# Side-chain requirements of a minibinder against the phosphatase PrpC

The target was the protein serine/threonine phosphatase PrpC from Hyalangium, in a sequence that may represent a single domain. Its binding site was a largely helical surface bordered by loops, and the binder was a helical miniprotein of 84 residues.

Target sequence: MGQQRDDNERTELAVNPLYMMEGMDALKASSLFGQLSGTEIKKLFQTAERRPFQDGEQLLGEGDLLDAFWVVVTGRVEITKGGSSSEQGPSTFFGDRALVATAPARMTCRAVSDGEALRFTRAHLVKLSREQPNLGVKMLWALLENAYRSQDADAED

Starting binder sequence: LSREERIERMPPTKSNLKFLGAFYKFADEAINEHPNLSADEIFEIVMEKMREALEGDEEHLELLEDFRPYFREFIRILVEEYRK

Here is the predicted structure of the unmutated complex.
């Protein structure tokens, strides 16, 4: 990571394909977004908040208000639900119910390495859907199908 | 149809994406046209428009009702975000 070369580093960061490739690869490999084109994946990447994390960091705790959907780009996390834990790597997603339901998290996600995730808030989805309706609909459909498949949806009423 | 059979009928086909696109379009219109209505009132307007648009389309009418709690919550989220 270079320091003190702002003009060159801003230009290099703006067109640095390695950082973009890792995020786009994780999004494309996610089971939710396999139907999106490369251009759509790039827009999704550009919409998301980049969220670095450190080994041991808790990204989401059971009982927390779900207000964002996460996709792991690099590194590894441990997801604990109902007393069972599993370690997962890039393309893993969690918090997907945040965009189609108001409910507390039913799992804990803790980093077990340094890494980076992409984070999509409710505001990001709404803005994307207004600016790019076809992409917004595809994203919402994937999240809605996943929520319906989980059976957790019936618990909101 | 069983829940498992209904889940298997939710691929991201053009038809299924068009169904959700119509829902979103009606929601966007209703929220903008009715700045003072509650989210529940907006939701009922959108559901009525969807039922009218889906006349004769039993598969999507079933999906609309299966997803009713999700659509109600989605409308609440949209109204909240639009009015910020």
């Amino acid at each position: 990571m270079g320091q003190q070369r702002d003009d060159n580093e801003r230009t290099e960061l703006a067109v640095n394909p390695l950082y973009m490739m890792e995020g786009m690869d994780a999004l494309k490999a996610s089971s939710l977004f396999g139907q999106l084109s490369g251009t759509e994946i790039k827009k999704l990447f550009q919409t998301a908040e980049r969220r670095p994390f450190q080994d041991g960091e808790q990204l989401l705790g059971e009982g927390d208000l779900l207000d964002a959907f996460w996709v792991v780009v690099t590194g590894r996390v441990e997801i604990t639900k109902g007393g069972s834990s599993s370690e997962q790597g890039p393309s893993t997603f969690f918090g997907d119910r945040a965009l189609v339901a108001t409910a507390p998290a039913r799992m804990t996600c803790r980093a077990v390495s340094d890494g980076e995730a992409l984070r999509f808030t409710r505001a990001h989805l709404v803005k994307l859907s207004r600016e790019q309706p076809n992409l917004g609909v595809k994203m919402l459909w994937a999240l809605l199908e996943n929520a319906y498949r989980s059976q957790d949806a019936d618990a909101e009423d | 149809l069983s829940r498992e059979e209904r889940i298997e009928r939710m691929p991201p086909t053009k038809s299924n994406l068009k169904f959700l696109g119509a829902f979103y379009k009606f929601a966007d219109e209703a929220i903008n046209e009715h700045p003072n209505l509650s989210a529940d009132e907006i939701f009922e307007i959108v559901m009525e428009k969807m039922r009218e648009a889906l006349e004769g389309d039993e598969e999507h009418l079933e999906l609309l009702e299966d997803f009713r709690p999700y659509f109600r919550e989605f409308i609440r989220i949209l109204v909240e975000e639009y009015r910020k």

The site centred on a target helix bearing V137, L140, W141, L144 and Y148, with the L99–T102 loop and the R122–R130 helical stretch alongside. The binder approached mainly through helices 1, 2 and 4. All structures and effects on binding were computational judgements of a predicted interface, not measurements. Each round mutated the best design so far, called the reference, and was compared with it.

## Round 1: L20Y and Y70H

The L20Y/Y70H variant was predicted to lose affinity, and the starting design remained the reference. In binder helix 2, L20 had rested against target V137, L140 and W141. In helix 4, Y70 had covered target L144, A147 and Y148 and hydrogen-bonded to the A147 backbone. The variant could not be placed reliably, so its contacts were unknown, and neither mutation could be blamed alone.

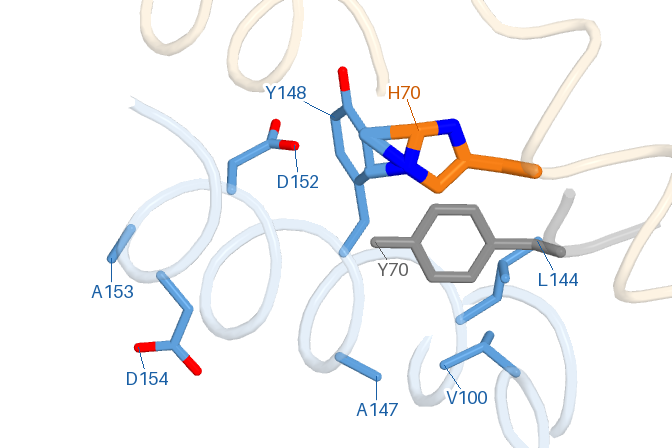
Y70H is shown near target L144, A147 and Y148, with the old side chain gray, the new one orange and target residues blue. These views use one predicted model apiece and draw its polar contacts as dashes; the text counts only contacts that most of the models share.

## Round 2: L20Q

Introduced into the reference, L20Q greatly loosened predicted binding and was discarded. The leucine's contacts with target V137, L140 and W141 gave way to an uncertain binding arrangement. Glutamine is similar in size but polar, and its amide was probably ill suited to this hydrophobic patch.

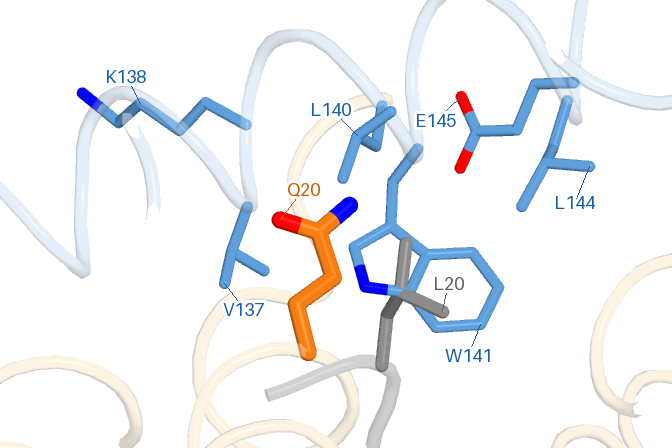
L20Q is shown with target V137, L140 and W141.

## Round 3: E81N

For E81N, the predicted consequence was much weaker binding, and the reference stood. E81, in binder helix 4, had lain against target R122, A123 and V126, whereas the variant had no dependable placement. Asparagine is shorter and uncharged, so it may have sacrificed both reach and attraction to target R122.

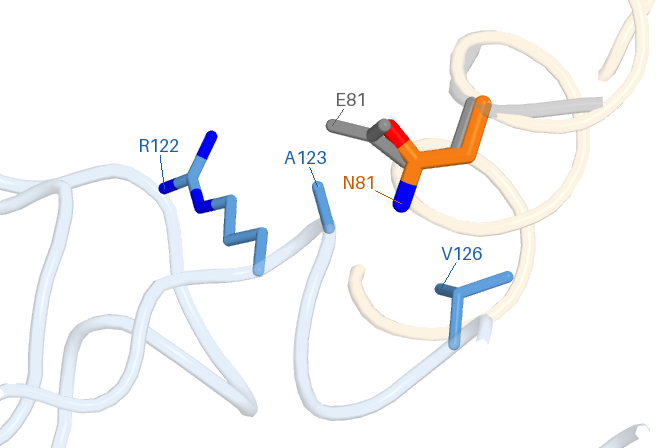
E81N is overlaid on the earlier design's pose beside target R122, A123 and V126.

## Round 4: Y24V

Taken alone, Y24V was predicted to bind much more tightly, and it became the reference. The tyrosine in binder helix 2 had touched target S129, while valine only grazed target L140. Binder L20 gained contact with target L144, and binder L63 with target W141, although binder M10 lost its packing against that tryptophan. Since valine contacted so little, removing the bulky ring probably helped by letting other hydrophobic residues settle.

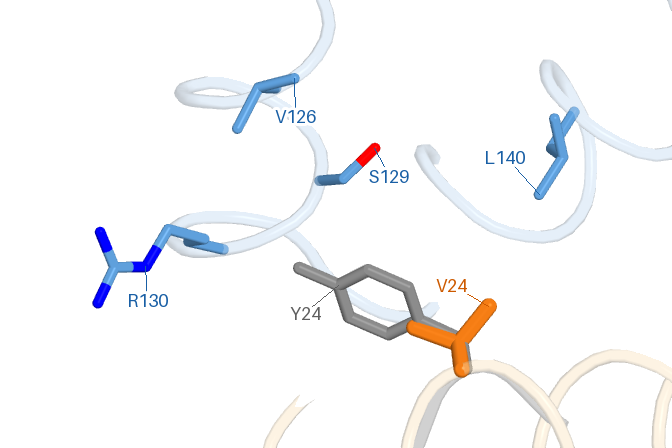
Y24V is shown with target V126, S129, R130 and L140.

## Round 5: R3Q

The R3Q variant was expected to suffer a large loss of affinity and was not kept. R3, in binder helix 1, had hydrogen-bonded to the backbone of target Y148; glutamine merely leaned against that residue. Losing the bond, the positive charge or both may have loosened this end of the interface.

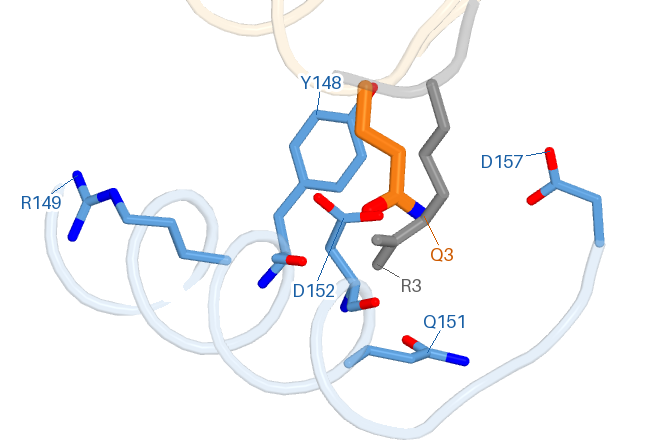
R3Q is shown with target Y148, R149, Q151 and D152.

## Round 6: E73N

Built into the reference, E73N tightened modelled binding and was carried forward with Y24V. The glutamate in binder helix 4 had touched target A101 and T102, hydrogen-bonding to the latter. Asparagine still touched both, added target V100 and bonded to its backbone instead. A short, neutral amide apparently suited this loop, even though binder R6 lost a hydrogen bond to target Y148.

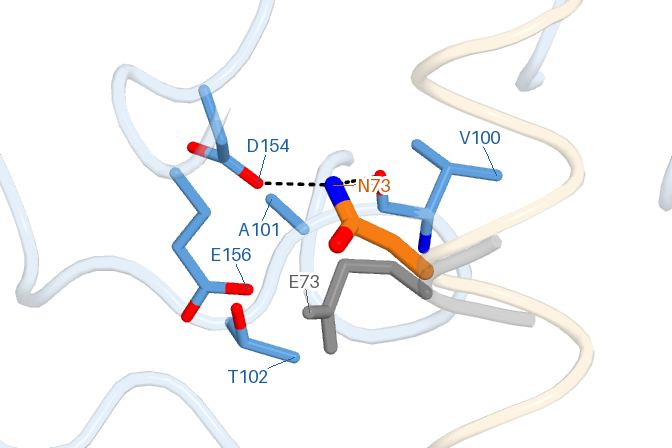
E73N is shown with target V100, A101 and T102.

## Round 7: R76Y and I77F

With R76Y and I77F, predicted binding worsened, and neither was retained. In binder helix 4, R76 had brushed target T102, while tyrosine found no lasting partner. Phenylalanine kept the isoleucine's contacts with target L99, T102 and R122 and added V100. Binder R3 gained a salt bridge to target D152, but binder N73 lost packing against the target loop, as did binder E81 against target R122. The larger ring may have crowded its neighbours, although the mutations were not separated.

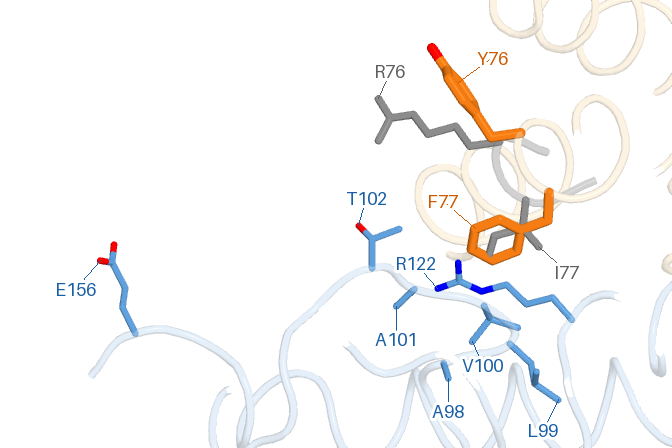
R76Y and I77F are shown with target L99, V100, T102 and R122.

## Round 8: R72K

On its own, R72K was predicted to bind about as tightly as the reference, which was left unchanged. The arginine in binder helix 4 had only skimmed target D157, and lysine made no persistent contact, consistent with a peripheral position.

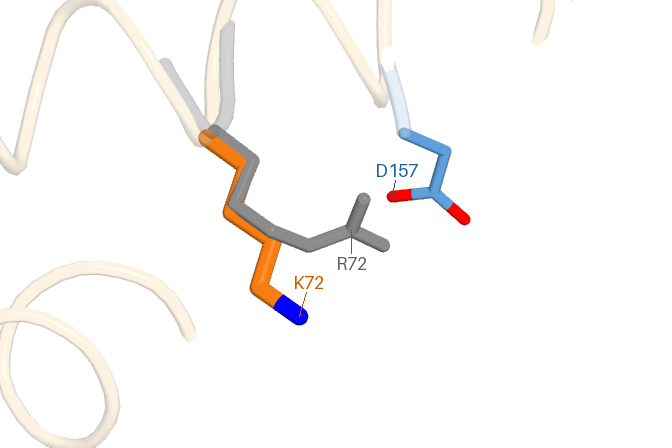
R72K is shown with target D157.

## Round 9: N16M

The N16M variant lost affinity in the predictions and was set aside. Both side chains, on binder helix 2, touched target W141. With methionine, however, binder M10 lost its backbone hydrogen bond to that tryptophan, and binder F19 lost contact with it. The longer side chain seemingly disturbed the arrangement around the ring, outweighing any benefit from added hydrophobicity.

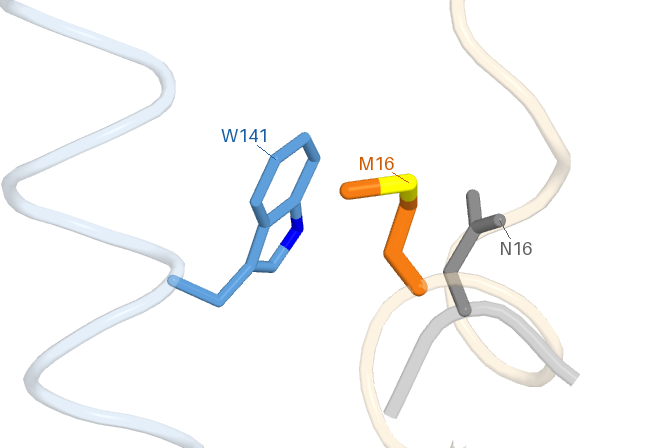
N16M is shown with target W141.

## Round 10: N73R and R76Q

Engineered together into the reference, N73R and R76Q sharply loosened predicted binding and were dropped. Arginine at binder position 73 still touched target V100 and T102, but lacked the asparagine's backbone hydrogen bond and its contact with target A101. Binder position 76 grazed target T102 before and after. The contacts therefore pointed towards N73R, without isolating it.

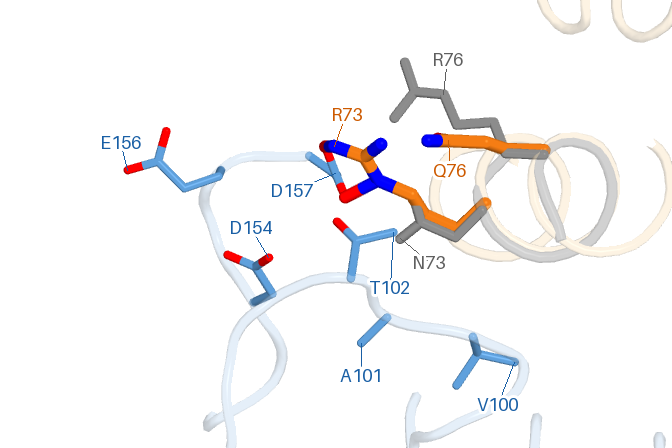
N73R and R76Q are shown with target V100, A101 and T102.

## Round 11: R72G

In the case of R72G, computed binding held, and the reference stayed in place. The marginal contact with target D157 disappeared, while binder R3 gained a salt bridge to target D152 and binder Y70 a hydrogen bond to target Q151. Tolerance of both lysine and glycine suggested that this side chain contributed little.

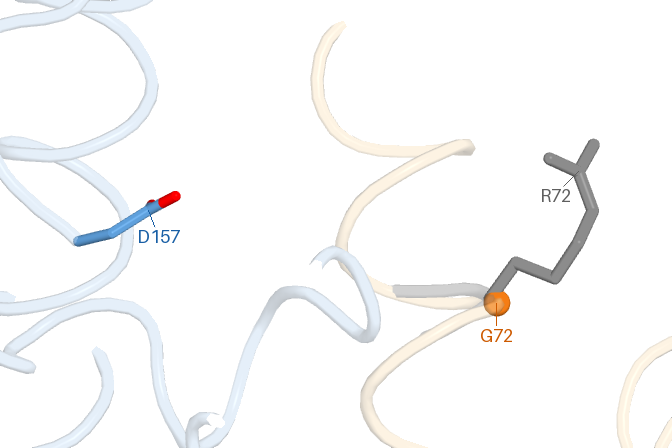
R72G is shown with target D157.

## Round 12: I7H and F67L

Taken as a pair, I7H and F67L were predicted to tighten binding, and both joined the reference. In binder helix 1, I7 had lain against target Y148 and R149; histidine kept the R149 contact and hydrogen-bonded to target E145. In helix 4, leucine retained the phenylalanine's contacts with target L144 and Y148 but not W141.

Nearby, binder R6 gained contact with target R149. Binder R3 gave up its bond to the target Y148 backbone, evidently dispensable here, and lay near target S150 and the like-charged R149. The histidine's new bond may have offset these costs, but neither mutation could be credited separately.

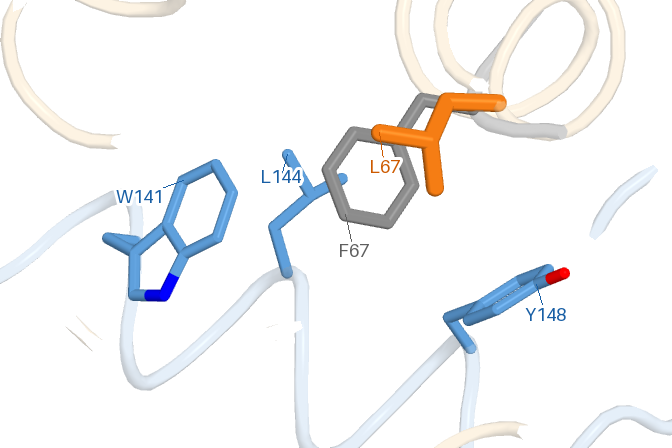
F67L is shown with target W141, L144 and Y148.

## Round 13: R6F and L67S

The R6F/L67S variant was predicted to lose a great deal of affinity and was rejected. Binder R6 had stretched along target Y148, R149 and Q151, hydrogen-bonding to the last, while binder L67 had met target L144 and Y148. No trustworthy arrangement emerged for the variant. Removing a hydrogen-bond donor or putting a small polar residue against a hydrophobic surface could each have contributed.

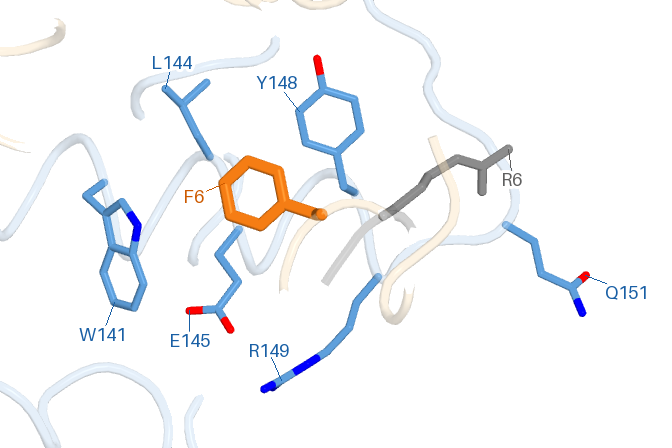
R6F is shown with target Y148, R149 and Q151.

## Round 14: D66L

Placed in the reference, D66L preserved modelled binding but was not adopted. The aspartate in binder helix 4 had both touched and hydrogen-bonded to target Y148. Leucine kept only the packing, and binder R9 also lost its bond to that tyrosine. Nonpolar contact, including a renewed one between binder L63 and target W141, may have compensated.

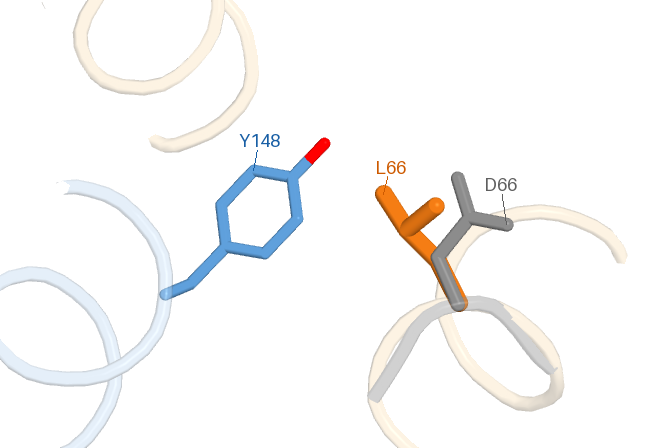
D66L is shown with target Y148.

## Round 15: L17G

The predicted consequence of L17G was far poorer binding, so leucine stayed. From binder helix 2 it had nestled against target V137, K138 and W141, whereas glycine scarcely reached V137. Deleting the side chain probably left a hydrophobic gap, and glycine may also have destabilised the helix.

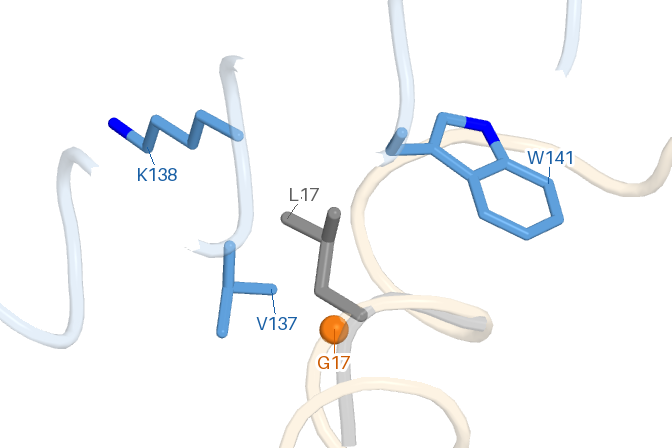
L17G is shown with target V137, K138 and W141.

## Round 16: E81Y

By itself, E81Y was expected to bind far less tightly than the reference and was not kept. Tyrosine met target R122, A123 and V126 just as glutamate had, and only the contact between binder I77 and target T102 was lost. The contacts thus did not explain so large an effect. Both E81N and E81Y removed a negative charge near target R122, making electrostatics a plausible common cause.

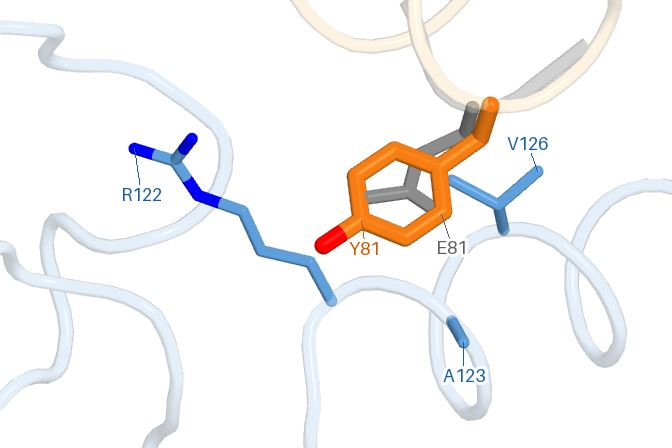
E81Y is shown with target R122, A123 and V126.

## Round 17: R76K

The R76K variant was predicted to keep the affinity of the reference and did not replace it. Binder R76 by now formed a salt bridge with target D157, while lysine had no stable partner. That bridge to the end of the target chain was perhaps worth little, or was balanced by a new hydrogen bond from binder R6 to the target Y148 backbone.

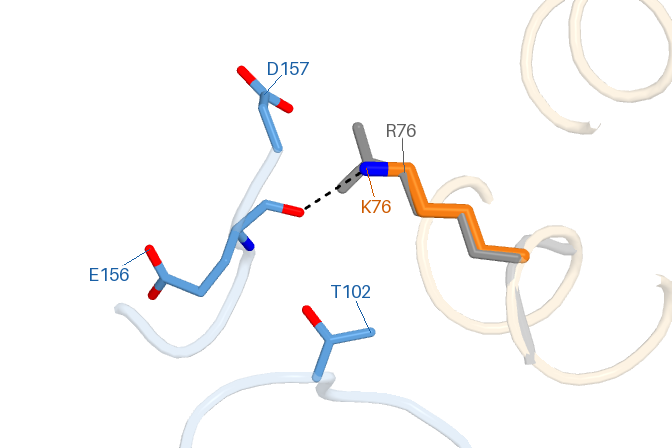
R76K is shown with target T102, E156 and D157.

## Round 18: L78Y

Introduced into the reference, L78Y left predicted binding about the same and was not carried forward. The leucine in binder helix 4 had touched target V126, and tyrosine reached R130 as well. Binder F74 gained contact with target L99, but binder Y82 lost target V126, suggesting that packing was merely redistributed.

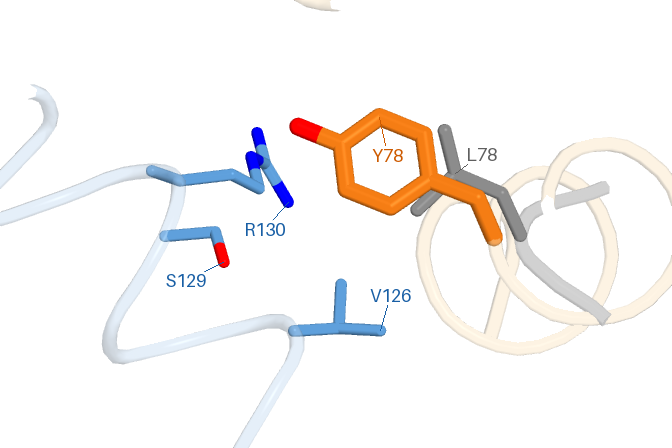
L78Y is shown with target V126, S129 and R130.

## I7H, Y24V, F67L and E73N combined

The best design overall was the reference established in round 12, carrying I7H, Y24V, F67L and E73N. It was predicted to bind far better than the starting design, with a confidently modelled interface.

Final binder sequence: LSREERHERMPPTKSNLKFLGAFVKFADEAINEHPNLSADEIFEIVMEKMREALEGDEEHLELLEDLRPYFRNFIRILVEEYRK

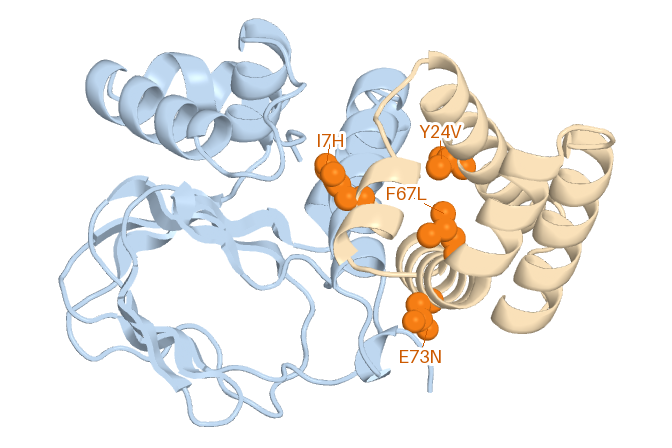
The whole final complex is shown with the target pale blue, the binder pale orange and side chains that differ from the start as orange spheres.

The predictions favoured a hydrophobic centre, with binder L17 and L20 against the target surface around V137 and W141, and binder L67 and Y70 against target L144 and Y148, although the latter two were varied only in double mutants. Around this centre they favoured a compact valine at binder position 24, a short amide at 73 to meet the target loop backbone, arginine at 3 and glutamate at 81. Histidine at 7 was favoured together with leucine at 67. Binder positions 66, 72, 76 and 78 tolerated the single substitutions tried.

On these predictions, a binder should avoid glycine at 17, a polar side chain at 20 and loss of the charged residues at 3 and 81. It should also avoid extra bulk at 16 and 24, and possibly at 73 and 77, where larger side chains touched the target but accompanied weaker predicted binding.